Designing a minibinder for a CheY-like receiver domain

The surface this binder covers is a largely hydrophobic helical patch, with a proline from a nearby loop beside it. It belongs to a Maribacter protein, either the chemotaxis protein CheY or a CheY-like receiver domain. The binder, 94 residues long, meets it mainly with side chains from its beta strands. Every structure and binding outcome described here is a computational prediction, not a measurement.

Target sequence: MSSVFLVIDDDLVSQFTARYAVEQCSTDTQIYVCESAIEALELLTKLKNEDKPIPDYILLDLVMPEMDGWEFIDQLQNYNANINKIKVFIMSAFTNSKDREKAKQHQFIEGYYEKPLSKNMVQNMIK

Starting binder: MRLNGPSLAEAIKKYGSQALKLVKGNISLSFEFVPEGDRVTIFVVLYNKKTKEREGFVFTIPLDDLDEFYDEIEELFETGSEEEVREFLEEYAQ

Predicted starting complex, target first:
């Protein structure tokens, strides 16, 4: 079964670079792209209701309007009892020691990468 | 048009990846420039805000050619049509 990725980022070129990096690692991936955390929560609900595979990997930008990445993680934890099967990676445009340390200590965050996302970063996610 | 400060290539050599955006009316070009040694990979999204259409281009050029590339696309974006911009990017992405 192919890996399922969900990219959550409101920036168009960041979405593109993330998709490109994932595609460079494997031709056998399914990629969803959401422009907001709210759209992503709606997608996850839809996938569950249709009995479709939920993402194996979430690539999450922290800075987004309305609902930021940290709030998304809080909602995700309350939203789906199977959250521990999803590997969540933060993508950040800035090196931020507070956010990086918070991510390192967080039970549900697998890693923290500085944008732009690369093939090597995605390879490290899936191994 | 930039009047002073480092060129785009100089900024990339010093600071690494750079992101830039050009906007005219309902059209935008969003760029990410990613250095890989003496080359740079360029990601471009051409976006029409009115139609919501987006089109992505990715290609790699020598870093030494980057300033000329950017000056040319910036001028074309300011004076030309959306189609002329698309054709320019398609030549690089081919």
């Amino acid at each position: 079964m192919s890996s399922v990725f969900l990219v959550i980022d409101d920036d168009l070129v960041s979405q593109f670079t993330a998709r490109y990096a994932v595609e460079q690692c494997s031709t056998d991936t399914q990629i969803y792209v959401c422009e907001s955390a709210i759209e992503a929560l709606e997608l996850l609900t839809k996938l569950k209701n249709e009995d479709k595979p939920i993402p194996d990997y979430i690539l999450l930008d922290l800075v987004m309007p309305e609902m930021d990445g940290w709030e998304f993680i809080d909602q995700l934890q309350n939203y789906n009892a199977n959250i521990n099967k999803i590997k969540v990676f933060i993508m950040s445009a800035f090196t931020n020691s507070k956010d990086r340390e918070k991510a390192k200590q967080h039970q549900f965050i697998e890693g923290y990468y500085e944008k732009p996302l690369s093939k090597n970063m995605v390879q490290n996610m899936i191994k | 048009m930039r009047l002073n400060g480092p060129s785009l290539a100089e900024a990339i050599k010093k600071y690494g990846s750079q992101a830039l955006k050009l906007v005219k009316g309902n059209i935008s070009l969003s760029f990410e420039f990613v250095p890989e040694g003496d080359r740079v990979t360029i990601f471009v999204v051409l976006y029409n805000k009115k139609t919501k259409e987006r089109e992505g281009f990715v290609f790699t050029i020598p870093l030494d050619d980057l300033d000329e590339f950017y000056d040319e696309i910036e001028e074309l974006f300011e004076t030309g049509s959306e189609e002329e911009v698309r054709e320019f990017l398609e030549e690089y992405a081919q």

Each step makes one or more substitutions in the template, meaning the best binder so far, and is judged against it. The starting binder is the first template.

Q: What does p.Tyr47Arg, on strand 3 of the binder, do?

A: Computed binding goes down, so the template keeps tyrosine. Both side chains lie against target Leu12, and binder Arg54 gains a hydrogen bond to target Gln15. A broad aromatic ring probably covers leucine better than a flexible, charged chain does.

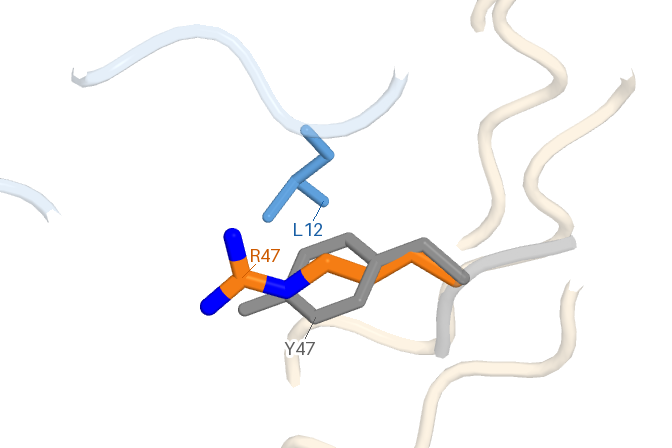
The p.Tyr47Arg substitution beside target Leu12, with the old side chain gray, the new one orange and the target blue. Throughout, dashed lines are the polar contacts of just the one model drawn; the text counts only contacts that most of the models share.

Q: How does p.Glu32Phe, on strand 2, fare?

A: It comes out behind in the prediction and is dropped. Glutamate touches target Val13, Thr17 and Pro116, and phenylalanine reaches Lys115 as well. Extra contact need not mean a better fit: a rigid ring may suit this partly polar spot poorly.

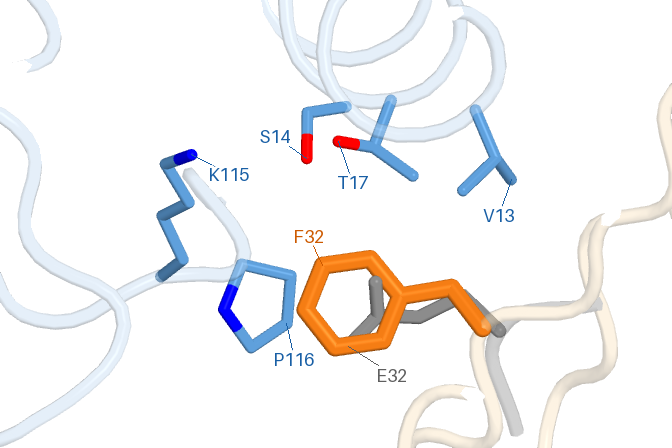
The p.Glu32Phe substitution with target Val13, Ser14, Thr17, Lys115 and Pro116.

Q: What about a ring on strand 4, with p.Val58Phe?

A: The predicted loss is large, and valine stays. Binder Val58 nestles against target Phe16 and Tyr20, whereas the variant cannot be placed reliably on the target. Crowding against those aromatic rings is a plausible cause.

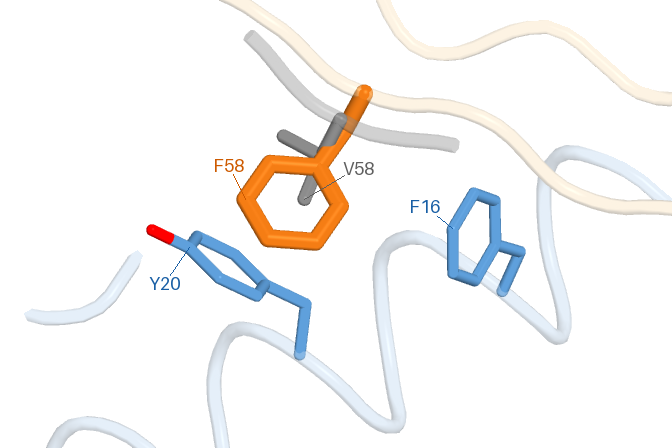
The p.Val58Phe substitution near target Phe16 and Tyr20.

Q: Does p.Ser30Glu, on strand 2, make a difference?

A: Predicted affinity is essentially unchanged, and the template retains serine. Glutamate preserves the contact with target Val13 and extends to Leu12, but brings its negative charge near target Asp11. The added packing and the repulsion may cancel.

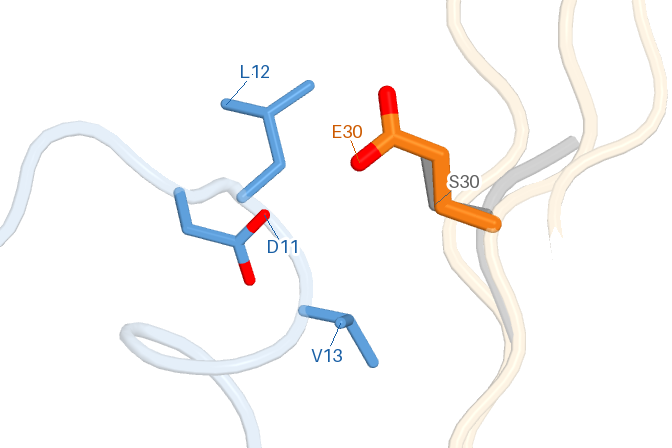
The p.Ser30Glu substitution with target Asp11, Leu12 and Val13.

Q: What happens when p.Arg54Lys accompanies p.Val58Phe on strand 4?

A: The design is far less likely to bind, by the model, and neither substitution is kept. In the template, Arg54 leans on target Leu12 and forms a salt bridge with target Glu35. The variant yields no trustworthy complex, but neither does p.Val58Phe alone, so the effect of lysine remains unknown.

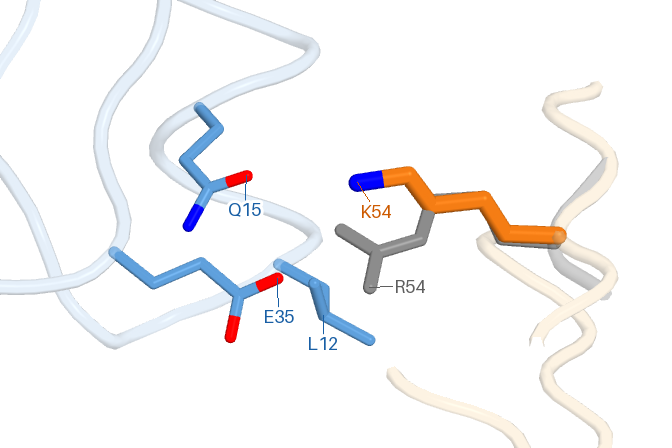
The p.Arg54Lys substitution with target Leu12, Gln15 and Glu35.

Q: What follows from adding a side chain to strand 4 with p.Gly56Met?

A: Predicted affinity is lower, and the template is unchanged. Glycine only grazes target Phe16, while methionine rests against it. That seemingly suitable hydrophobic contact does not explain the loss.

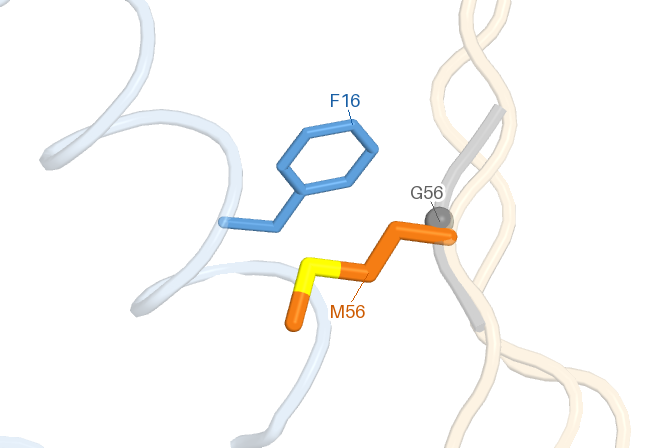
The p.Gly56Met substitution next to target Phe16.

Q: How does p.Tyr47Arg do alongside p.Glu55Thr, on strand 4?

A: The pair brings a predicted loss and is set aside. Binder Arg47 again touches target Leu12, and the hydrogen bond from binder Arg54 to target Gln15 reappears. Position 55 makes no lasting contact with the target as either residue. The result resembles p.Tyr47Arg alone, pointing to the missing tyrosine.

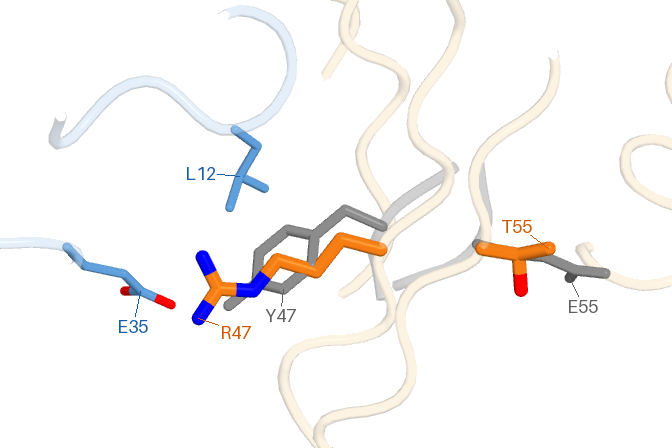
The p.Tyr47Arg and p.Glu55Thr substitutions with target Leu12 and Glu35.

Q: What is the effect of p.Val45Leu, on strand 3?

A: Computed binding goes down sharply, so valine remains. Binder Val45 sits among target Leu12, Val13 and Phe16, and with leucine the model finds no convincing bound arrangement. Leucine is also hydrophobic, but longer and differently branched, which suggests that shape matters here.

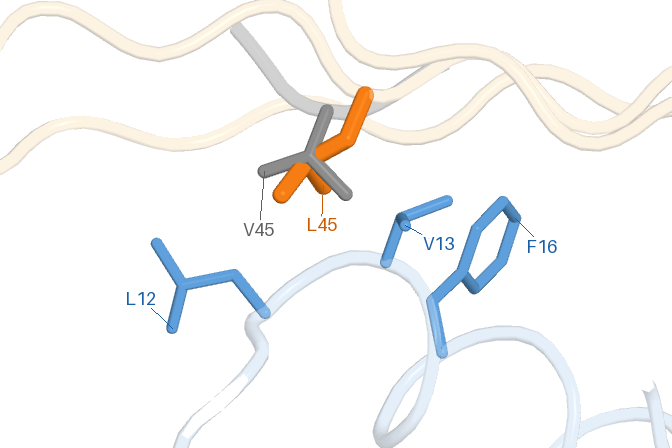
The p.Val45Leu substitution among target Leu12, Val13 and Phe16.

Q: What if p.Phe43Met, on strand 3, is combined with p.Arg54Ile?

A: This step comes out far behind in the prediction and is discarded. Binder Phe43 normally spans target Phe16, Thr17 and Tyr20, but the variant's position on the target is uncertain. It gives up both that ring and the charge that pairs with target Glu35, and either could matter.

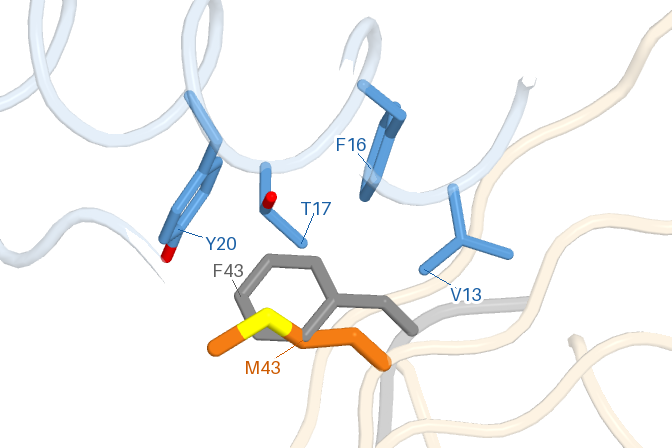
The p.Phe43Met substitution with target Val13, Phe16, Thr17 and Tyr20.

Q: How do the strand 3 neighbours p.Val44Thr and p.Val45Leu perform together?

A: Predicted affinity is much lower, and both valines stay. Binder Val44 only brushes target Phe16 in the template, and the variant has no dependable placement. Since p.Val45Leu does the same alone, this shows only that threonine fails to rescue it.

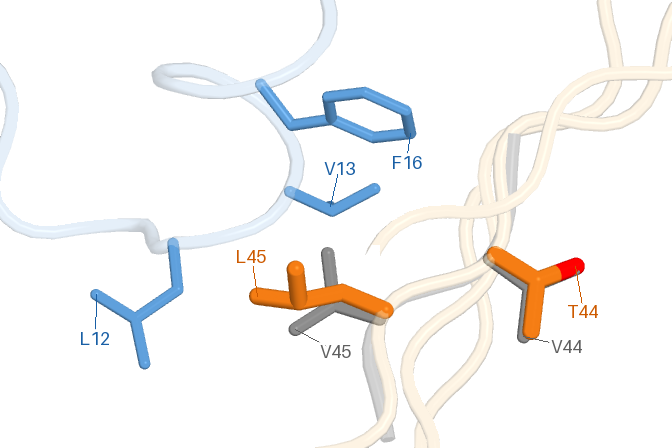
The p.Val44Thr and p.Val45Leu substitutions with target Leu12, Val13 and Phe16.

Q: What does a flexible side chain do on strand 4, with p.Val58Met?

A: It causes a large predicted loss and is not adopted. Methionine touches target Phe16 and Tyr20 just as valine does, so the contacts alone give no reason. Together with the phenylalanine result, it suggests a need for a compact, beta-branched residue, a type that also favors strands.

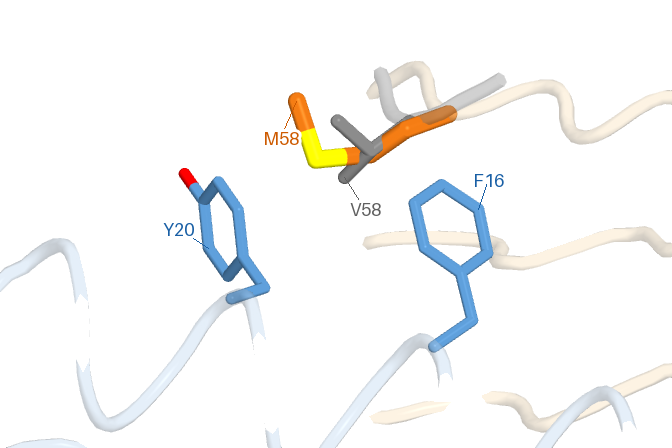
The p.Val58Met substitution beside target Phe16 and Tyr20.

Q: What comes of p.Glu32Gln with p.Val34Ile, both on strand 2?

A: Computed binding goes up, and this design becomes the template. Binder Gln32 keeps the contacts with target Val13, Thr17 and Pro116, while Ile34, like valine, meets Pro116. A neutral amide may be easier to bury than a carboxylate, and isoleucine may fit the proline more snugly. Neither is tested alone, so the credit cannot be divided.

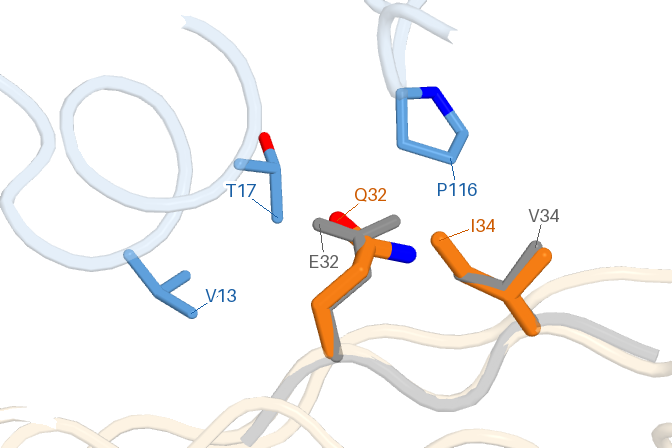
The p.Glu32Gln and p.Val34Ile substitutions with target Val13, Thr17 and Pro116.

Q: How does this template respond to p.Tyr47Trp plus p.Arg54Trp?

A: By the model, the variant is much less likely to bind, and it is dropped. Both tryptophans touch target Leu12, and Trp54 reaches Phe16, but the salt bridge to target Glu35 disappears. Binder Gln32 trades its packing against target Thr17 and Pro116 for hydrogen bonds to Ser14 and Thr17. One or both bulky rings may be shifting how the binder sits.

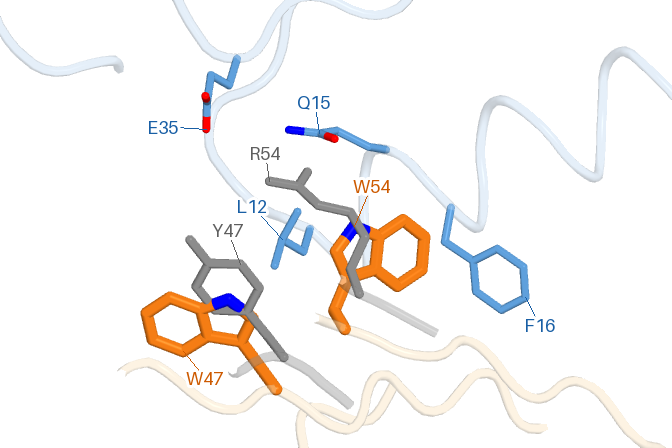
The p.Tyr47Trp and p.Arg54Trp substitutions with target Leu12, Gln15, Phe16 and Glu35.

Q: And p.Phe43Tyr on strand 3, with p.Phe57Leu on strand 4?

A: A large predicted loss follows, leaving the template as it is. Binder Tyr43 still meets target Phe16 and Thr17 but no longer Tyr20, while position 57 only skims Phe16 either way. Binder Ser17, Gln32 and Arg54 also lose their packing against target Pro116, Thr17 and Leu12, respectively. The added hydroxyl may unsettle the interface, though an effect of Leu57 on the fold cannot be excluded.

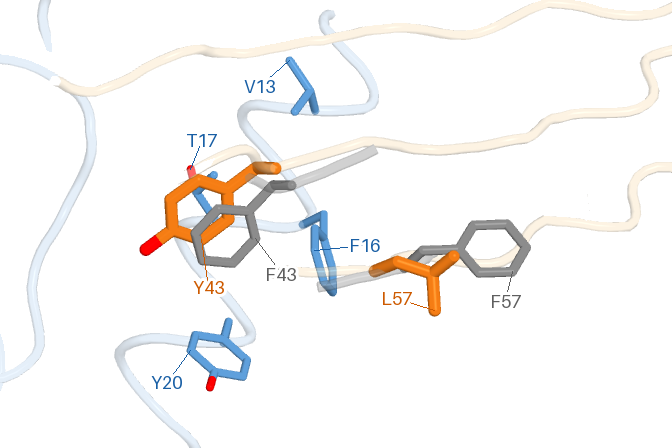
The p.Phe43Tyr and p.Phe57Leu substitutions with target Val13, Phe16, Thr17 and Tyr20.

Q: What does p.Tyr47Arg do now that the binder carries Gln32 and Ile34?

A: Predicted affinity is again lower, and tyrosine stays. Arginine maintains the contact with target Leu12, so the loss on both templates suggests that the kind of side chain covering it matters.

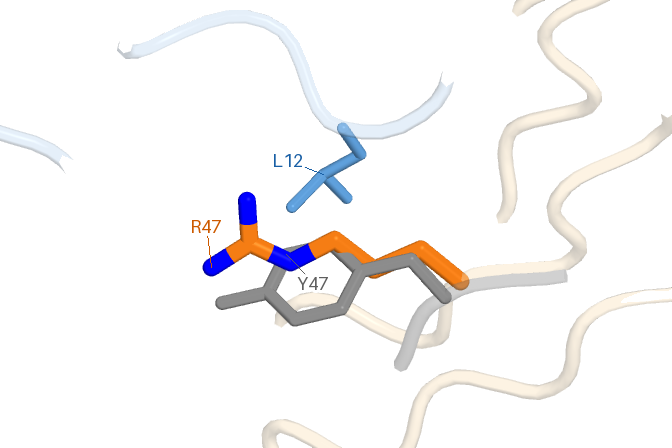
The p.Tyr47Arg substitution next to target Leu12.

Q: What is the result of p.Gly56Asp, on strand 4?

A: It comes out ahead in the prediction and joins the template. Where glycine hardly reaches target Phe16, aspartate lies against it and forms a salt bridge with target Arg19. Binder Arg54 loses its salt bridge to target Glu35, gains a hydrogen bond to the Leu12 backbone and comes near the similarly charged Arg19. Methionine also reaches Phe16 yet gives a predicted loss, so the new charge pair is the likelier source of the gain.

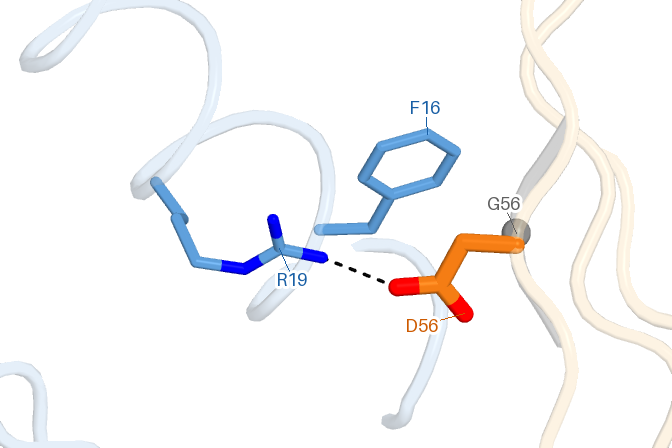
The p.Gly56Asp substitution with target Phe16 and Arg19.

The best design overall carries p.Glu32Gln, p.Val34Ile and p.Gly56Asp. It comes out far ahead of the starting binder in the prediction, and its interface is modelled with confidence.

Final binder: MRLNGPSLAEAIKKYGSQALKLVKGNISLSFQFIPEGDRVTIFVVLYNKKTKEREDFVFTIPLDDLDEFYDEIEELFETGSEEEVREFLEEYAQ

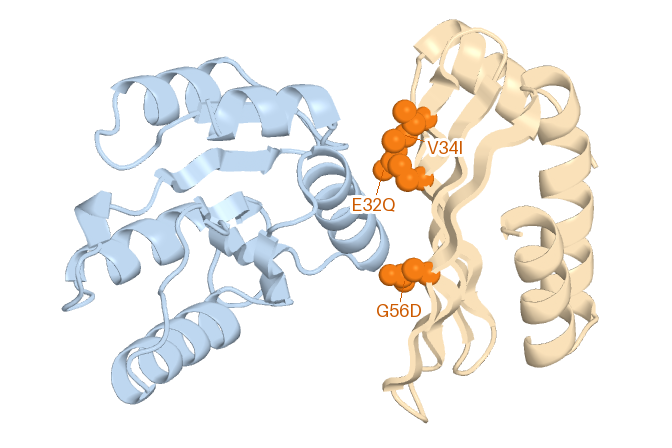
The final complex, with the target pale blue, the binder pale orange and the side chains from p.Glu32Gln, p.Val34Ile and p.Gly56Asp as orange spheres.

Against this target, the predictions favor a closely fitted hydrophobic core. Binder Val45 meets target Leu12, Val13 and Phe16, binder Val58 meets Phe16 and Tyr20, and binder Phe43 spans Phe16, Thr17 and Tyr20. Small, branched side chains are preferred at 45 and 58. Phenylalanine appears preferable at 43, although it is only replaced alongside other substitutions.

Around that core, the predictions favor binder Tyr47 over target Leu12, neutral Gln32 together with Ile34 against target Pro116, and a short acidic side chain at 56 facing target Arg19. Binder Ser17, in a loop, and Ser30 touch target Pro116 and Val13, respectively, while binder Arg54 hydrogen bonds to target Gln15 and the Leu12 backbone. The predictions discourage enlarging the core valines, placing phenylalanine at 32, arginine at 47 or methionine at 56, and pairing tryptophans at 47 and 54. On this surface, matching shape and charge appears to count for more than adding bulk.